# Designing a minibinder for YafP

The target is the putative N-acetyltransferase YafP from Nostocales.

Target sequence: MRDRNICLRLAEETDAWVMSAIHIAAIKALPTTFYTRKQLLAWRNYLDKPDGKYILQNMPAEIFWVAVENNMLTGFASFMVDELIALYVHPYYQGKGIGRALVTHFCHEAANQGIDKVITTASLYAEGFYLRQGFTAIKRAPHQLRTGIVVPVTKMSKNLTTA

Starting binder: EKKMNRELIKALRDAERELKDQLREAQKSGTPEGKKAVAIVSKKLKVIRAIVMFIMARGGKLSPETVEFLKALVESLME

The predicted pose of the binder on its target:
């Protein structure tokens, strides 16, 4: 599916630095409305500068896709089986349908594999976005970040229709 | 065809979740045994990912023989 000239492709290891930069930028752009500064720093793995190592560490266990516009990576998502694990859009490119394109791609791939329901763990900032993509909130829950810091999140699911 | 895949998908999901739990626990230990466990579990997760990628490349269209082979592979991976 093509939307607004957005091109999606599988990520390569050489994309890891840019994906790390997008992750950091996306979190840095968030206000402290729902999470404290310390919680936001933990969510971006305490990185001030992109190094790509966290992304590379996860790539063997997750499927990463990148969004490309004018030869620039503008966003990425990772998923595995029935779970959308990560979704980040660079702040300069928000509001252009990139997040929707990445989620739509994931749902399409899941449906084609015979998966009837997909899940994601949404930050409180992202909950509204997922509602607009047809996800339903299941419950508010504590979520332990890799660093051990705990943040409140919304567990969400979406029943897939036949493609 | 999609219905036949459901048992394989469940096996993959269950294996992935179990291996990620094992990885989390091994990463906490910090011992030489824990580091060895991280390497072993990470390799197993890479195989699970490869199977998912293979299914995706086929658009979810697998022969019954392939489904049974992949189910057996997942079982073998989990011991």
């Amino acid at each position: 599916m093509r939307d607004r000239n957005i091109c999606l492709r599988l990520a390569e290891e050489t994309d890891a630095w840019v994906m790390s930069a997008i992750h950091i930028a996306a979190i840095k752009a968030l206000p402290t409305t729902f999470y404290t500064r310390k919680q936001l720093l933990a969510w971006r793995n305490y990185l001030d500068k992109p190094d790509g190592k966290y992304i590379l560490q996860n790539m063997p266990a997750e499927i990463f896709w990148v969004a490309v516009e004018n030869n620039m990576l503008t966003g990425f998502a990772s998923f595995m089986v029935d779970e959308l694990i990560a979704l980040y859009v660079h702040p300069y490119y928000q509001g252009k349908g990139i997040g929707r394109a990445l989620v739509t791609h994931f749902c399409h791939e899941a449906a084609n594999q015979g998966i009837d329901k997909v899940i994601t763990t949404a930050s409180l900032y992202a909950e509204g976005f997922y509602l607009r993509q047809g996800f339903t909130a299941i419950k508010r829950a504590p979520h332990q970040l890799r660093t051990g810091i705990v943040v409140p999140v919304t567990k969400m699911s979406k029943n897939l229709t036949t493609a | 065809e999609k219905k036949m895949n459901r048992e394989l998908i469940k096996a993959l999901r269950d294996a992935e979740r179990e291996l990620k739990d094992q990885l989390r626990e091994a990463q906490k230990s910090g011992t030489p045994e824990g580091k060895k466990a991280v390497a072993i579990v990470s390799k197993k997760l890479k195989v699970i990912r490869a199977i998912v990628m293979f299914i995706m490349a086929r658009g979810g269209k697998l022969s019954p023989e392939t489904v049974e082979f992949l189910k057996a592979l997942v079982e073998s991976l989990m011991e």

All structures and binding effects here are computed estimates, untested by experiment.

## Lysine 20 to glutamate, arginine 49 to histidine

Q: In the starting binder, our first template, Lys20 forms a salt bridge with target Glu62. Arg49 hydrogen-bonds to the target backbone at Met59 and Glu62 and touches Pro60, Ala61 and Met80. Are these substitutions good or bad for predicted binding?

A: Very bad, with no reliable pose. Glutamate probably repels Glu62, and histidine may be too short to reach the backbone.

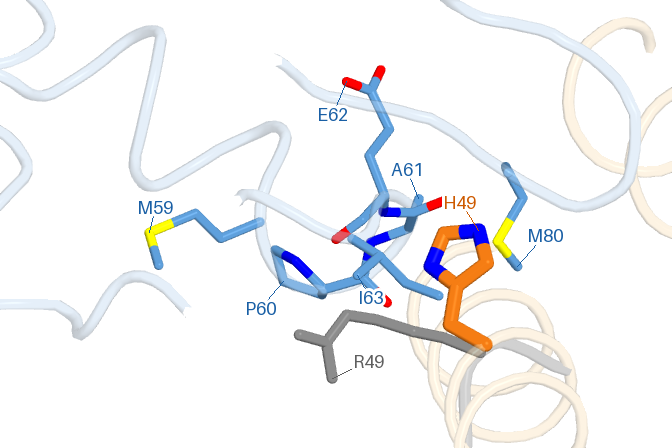
Arginine 49 to histidine, overlaid on the template's pose near target residues 59–63 and Met80, with the old side chain gray, the new orange and the target's residues blue. The close-ups each come from a single predicted structure, whose polar contacts are dashed; a bond that most other predictions lack is treated as absent in the text.

## Isoleucine 9 to arginine, valine 52 to methionine

Q: Binder Ile9 rests on target Ile115, and Val52 on target Ile63 and Met80. Could you advise whether these substitutions weaken or strengthen the predicted grip?

A: They weaken it greatly, leaving the pose uncertain. Arginine may put charge against a nonpolar surface, or methionine may crowd valine's niche.

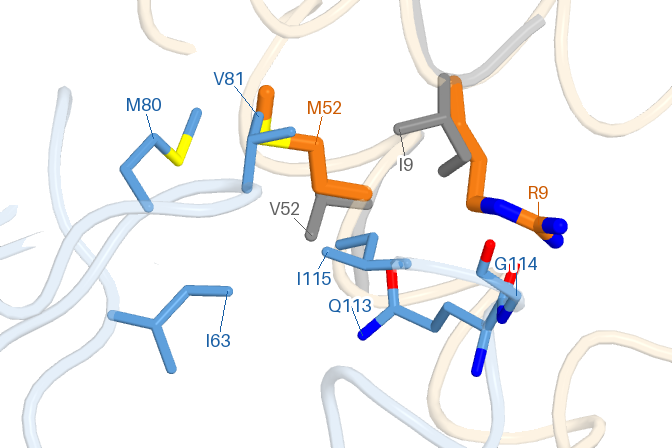
Both substitutions, overlaid on the template's pose near target Ile63, Met80 and Ile115.

## Leucine 45 to methionine, arginine 49 to lysine

Q: Binder Leu45 touches target Ala61, beside Arg49's backbone hydrogen bonds. Where does this variant stand against the template in predicted binding?

A: Ahead, and it becomes the template. Met45 still touches Ala61, while Lys49 keeps arginine's contacts and adds packing on target Glu62 and Ile63. Binder Lys20 now pairs with target Glu83, though binder Glu16 also nears that like charge. Slimmer lysine may fit better, but either substitution could be responsible.

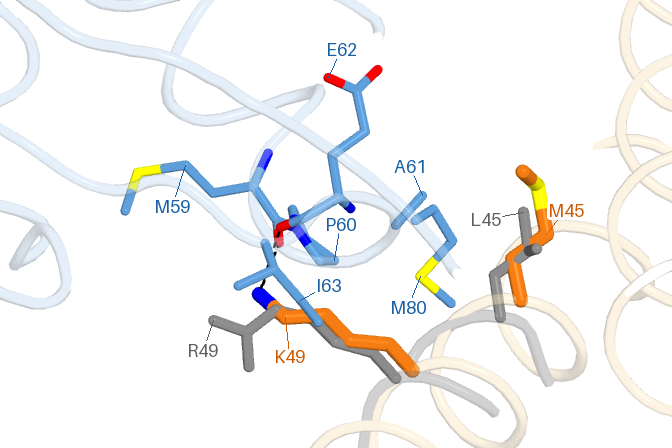
Methionine 45 and lysine 49 beside target residues 59–63 and Met80.

## Lysine 46 to phenylalanine, methionine 56 to threonine

Q: Binder Lys46 lies on target Pro60, and Met56 on target Phe79, Glu109 and Gln113. Good or bad for predicted binding?

A: Very bad. Phe46 still meets Pro60, and Thr56 touches Glu109 and hydrogen-bonds to Gln113, but loses Phe79. The shorter side chain probably sacrifices useful nonpolar packing, though the new ring may also contribute.

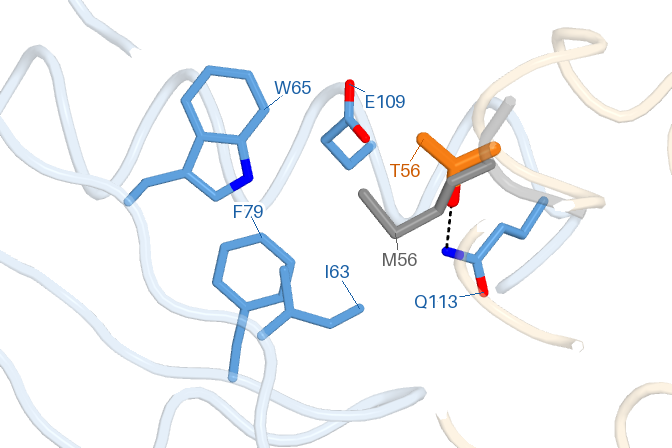
Methionine 56 to threonine near target Phe79, Glu109 and Gln113.

## Lysine 46 to alanine, methionine 53 to leucine

Q: Binder Lys46 contacts target Pro60, while Met53 contacts target Leu10 and Ile63. Do these substitutions loosen or tighten the predicted grip?

A: Neither, and the template stays. Ala46 only grazes Pro60, Leu53 keeps just Ile63, and binder Met56 leaves target Gln113. The lost contacts appear dispensable.

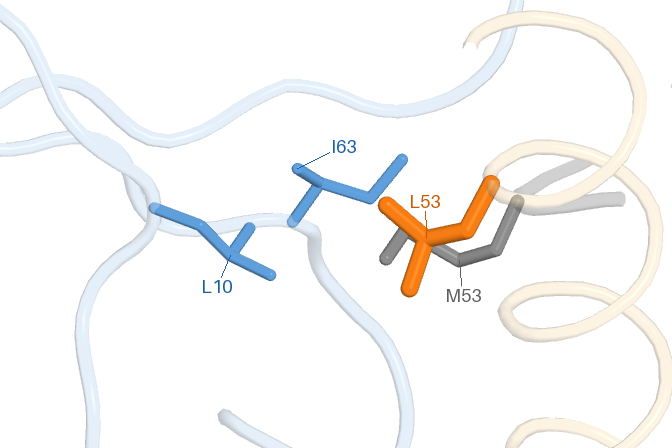
Methionine 53 to leucine beside target Leu10 and Ile63.

## Leucine 12 to glutamine, arginine 17 to lysine

Q: Binder Leu12 brushes target Val81, and Arg17 forms a salt bridge with target Asp82. Where does this variant stand in predicted binding?

A: Far behind, without a dependable pose. Glutamine may disturb the binder's own packing, or lysine may reach Asp82 less well.

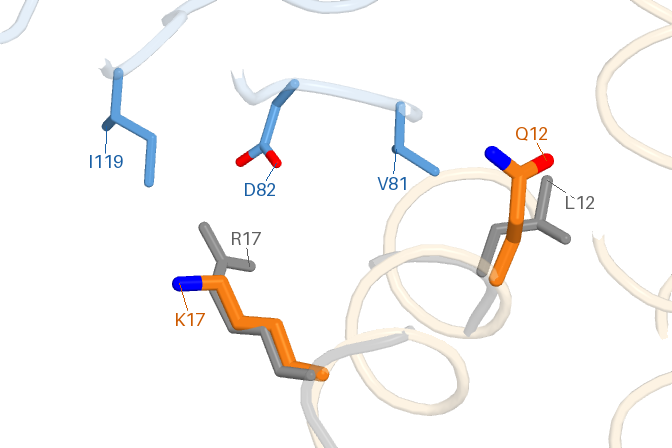
Glutamine 12 and lysine 17, overlaid on the template's pose near target Val81 and Asp82.

## Arginine 13 to tryptophan, lysine 20 to methionine

Q: Binder Arg13 and Lys20 form salt bridges with target Asp82 and Glu83, respectively. Are these substitutions good or bad for predicted binding?

A: Very bad, and no convincing pose emerges. Removing two positive charges probably leaves this acidic patch poorly matched.

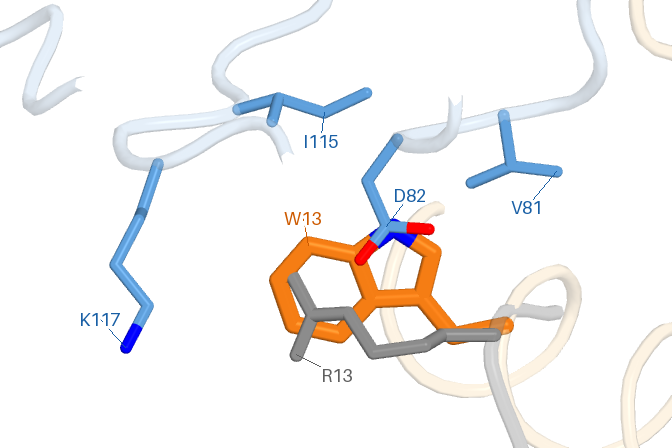
Arginine 13 to tryptophan near target Val81, Asp82 and Ile115.

## Arginine 24 to tyrosine, lysine 49 to leucine

Q: Binder Arg24 skims target Gln144, while Lys49 hydrogen-bonds to the target backbone. Could you tell me whether these substitutions weaken or strengthen the predicted grip?

A: They weaken it sharply, and the binder shifts. Tyr24 meets target Arg146, and Leu49 touches only target Pro60 and Ile63. Binder residues 3 and 4 find new contacts, but Ile9, Arg17 and Lys20 lose theirs. Leucine's side chain cannot hydrogen-bond, which probably removes an anchor.

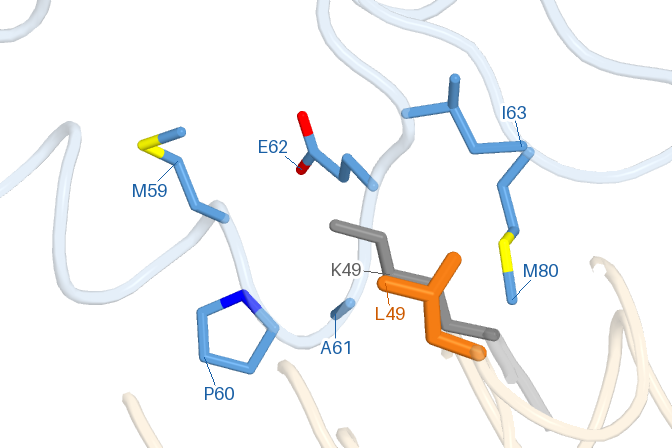
Lysine 49 to leucine beside target residues 59–63 and Met80.

## Isoleucine 51 to glutamine, isoleucine 55 to glutamine

Q: Binder Ile51 has no lasting target contact, and Ile55 leans on target Gln113. How does this variant compare in predicted binding?

A: It falls far behind, with no reliable pose. Two polar replacements may undermine the helix's packing within the binder as well as against the target.

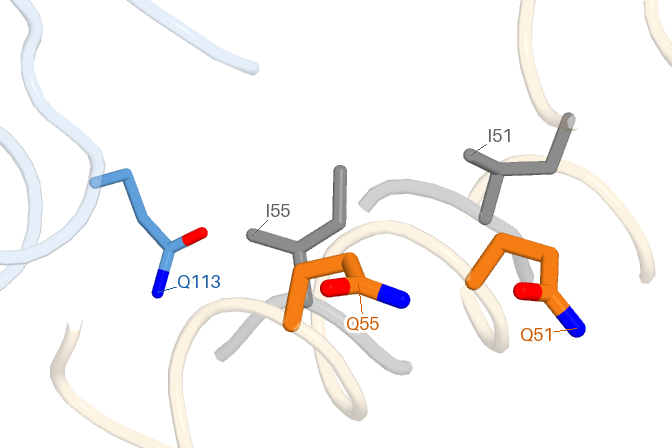
Glutamines 51 and 55 near target Gln113.

## Lysine 46 to tyrosine, isoleucine 55 to valine

Q: Binder Lys46 touches target Pro60, and Ile55 touches target Gln113. Good or bad for predicted binding?

A: Very bad, although both contacts persist and so offer no explanation. Both variants with an aromatic residue 46 fare poorly, but neither isolates it.

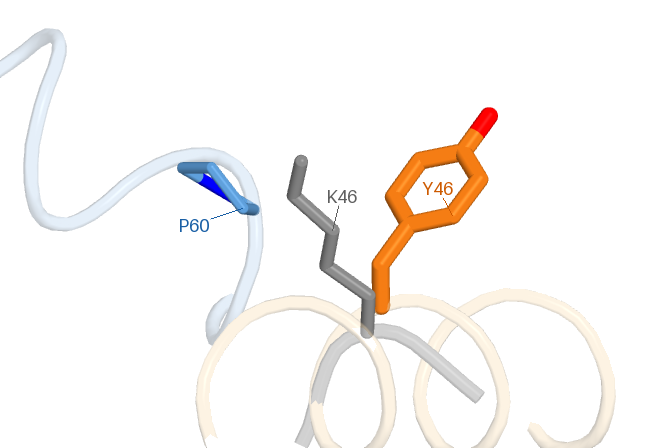
Lysine 46 to tyrosine beside target Pro60.

## Lysine 3 to glutamine, leucine 12 to tyrosine

Q: Binder Lys3 has no regular target partner, and Leu12 just reaches target Val81. Do these substitutions weaken or strengthen the predicted grip?

A: They weaken it greatly, leaving the pose uncertain. Such sparse contacts explain little, but both replacements of Leu12 accompany large losses, suggesting it supports the binder's fold.

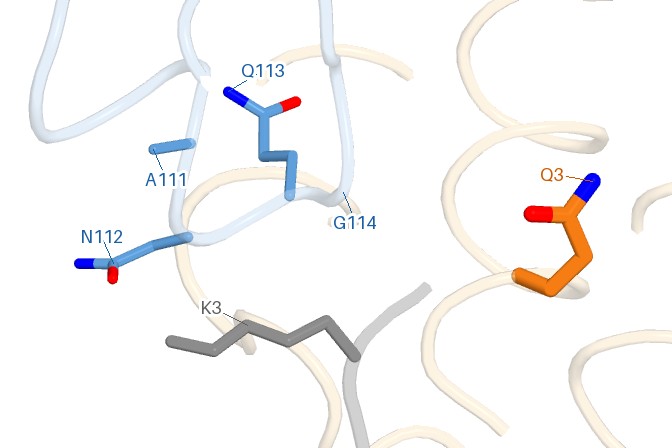
Lysine 3 to glutamine, overlaid on the template's pose near target residues 111–114.

## Glycine 59 to asparagine, serine 76 to arginine

Q: Binder Gly59, in a loop, grazes target Asn112, while Ser76 on the third helix has no steady target contact. Would you tell me where this variant stands in predicted binding?

A: Ahead, so both substitutions enter the template. Neither gains a contact, though binder Asn5 now hydrogen-bonds to the backbone of target Gln113. The benefit may be indirect.

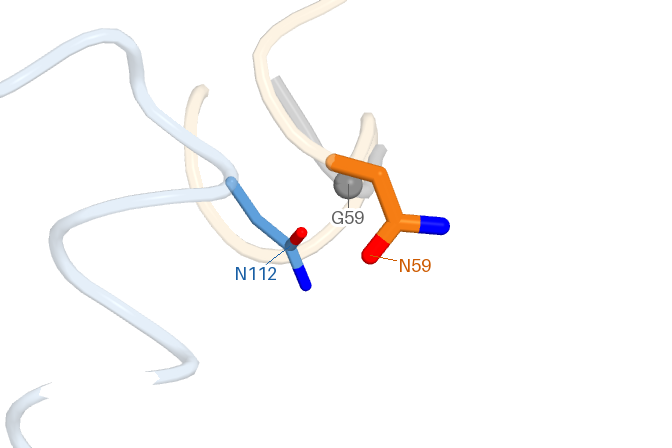
Glycine 59 to asparagine beside target Asn112.

## Asparagine 5 to glutamine, methionine 56 to leucine

Q: Binder Asn5 bonds to target Gln113's backbone, and Met56 now touches target Ile63, Phe79, Glu109 and Gln113. Good or bad for predicted binding?

A: Bad. Gln5 keeps the bond, but Leu56 loses Ile63 and Phe79, probably for lack of reach. Binder Arg6 also loses a salt bridge with target Asp116, and Lys49 leaves target Pro60.

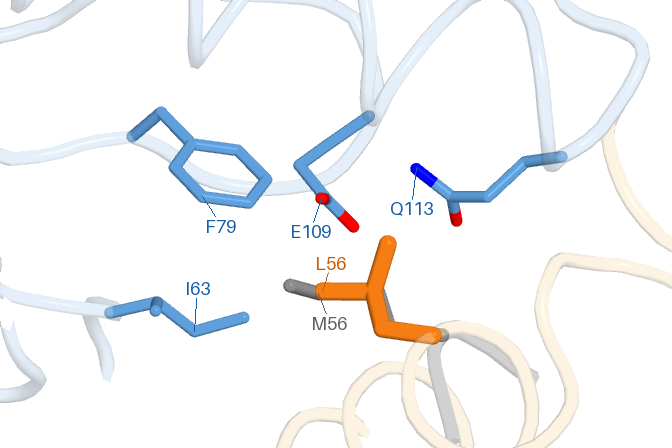
Methionine 56 to leucine near target Ile63, Phe79, Glu109 and Gln113.

## Arginine 13 to lysine, methionine 56 to leucine

Q: Binder Arg13 pairs with target Asp82, while Met56 reaches target Ile63 and Phe79. Do these substitutions loosen or tighten the predicted grip?

A: They loosen it. Lys13 preserves the salt bridge, but Leu56 again misses both nonpolar partners, and binder Asn5 loses its hydrogen bond. The repeated loss points toward position 56.

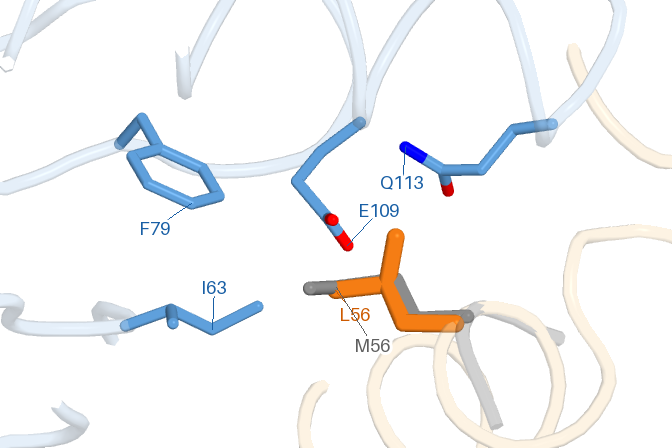
Methionine 56 to leucine beside target Ile63 and Phe79.

## Lysine 3 to valine, glutamate 16 to phenylalanine

Q: Binder Lys3 has no steady target contact, while Glu16 lies on target Met80, close to target Glu83. Where does this variant stand in predicted binding?

A: Ahead, making it the new template. Val3 gains no partner, but Phe16 covers Met80 and target Ile85. Replacing a repelled charge with nonpolar packing probably helps, even though binder Asn5 loses its hydrogen bond and Ile48 leaves Met80.

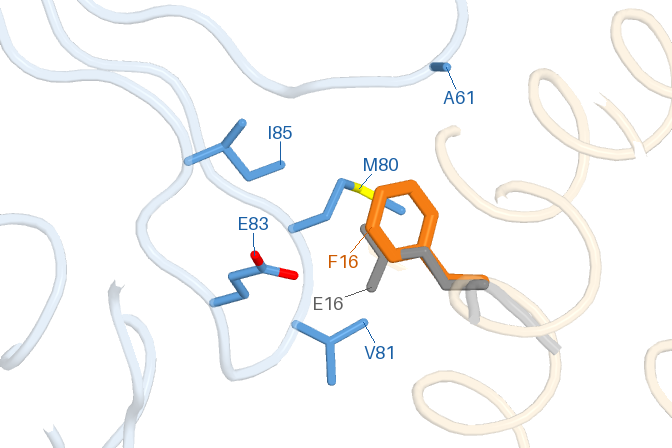
Glutamate 16 to phenylalanine near target Met80, Glu83 and Ile85.

## Arginine 13 to lysine, serine 29 to aspartate

Q: Binder Arg13 now rests against target Asp82 without a salt bridge, and Ser29 has no lasting target contact. Good or bad for predicted binding?

A: Neither, so the template stays. Lys13 keeps the contact, Asp29 makes none, and binder Lys46 leaves target Pro60. Either long, positive side chain seems acceptable at 13.

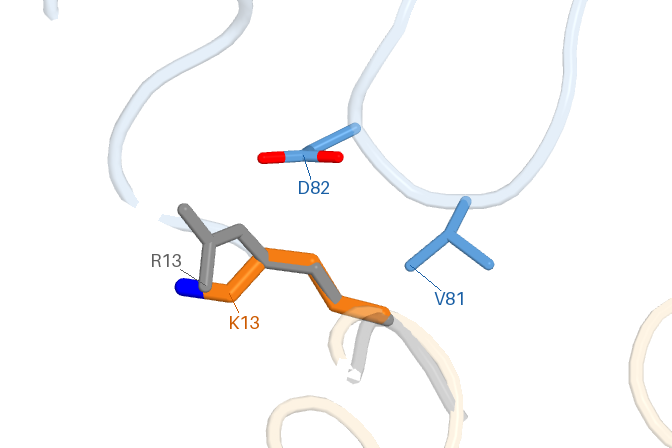
Arginine 13 to lysine beside target Val81 and Asp82.

## The final design

The best design carries Val3, Phe16, Met45, Lys49, Asn59 and Arg76. Its predicted binding is far better than the starting binder's, with a confidently modeled interface.

Final sequence: EKVMNRELIKALRDAFRELKDQLREAQKSGTPEGKKAVAIVSKKMKVIKAIVMFIMARNGKLSPETVEFLKALVERLME

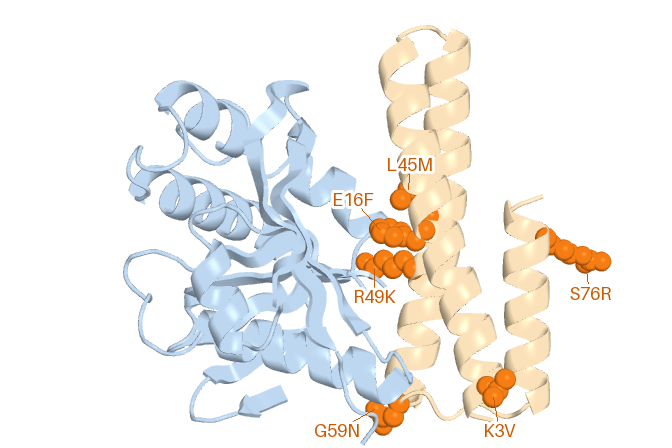
The final complex, with the target pale blue, the binder pale orange and the changed side chains as orange spheres.

## What the target wants

The predictions favor nonpolar binder residues over the target's nonpolar patch: Phe16 on Met80 and Ile85, Val52 and Met53 on Ile63, and a long Met56 reaching Phe79. Binder Ile9, Met45 and Ile55 extend the packing to target Ile115, Ala61 and Gln113.

They also favor a long hydrogen-bond donor such as lysine at binder position 49, reaching the backbone of target Met59 and Glu62, and positive residues at 13, 17 and 20 facing target Asp82 and Glu83.

They disfavor shortening binder residues 49 or 56, placing negative charges beside the acidic patch, adding aromatics at 46, making 9, 51 or 55 polar, and replacing Leu12. Because every substitution comes paired with another, these single-position lessons remain inferences.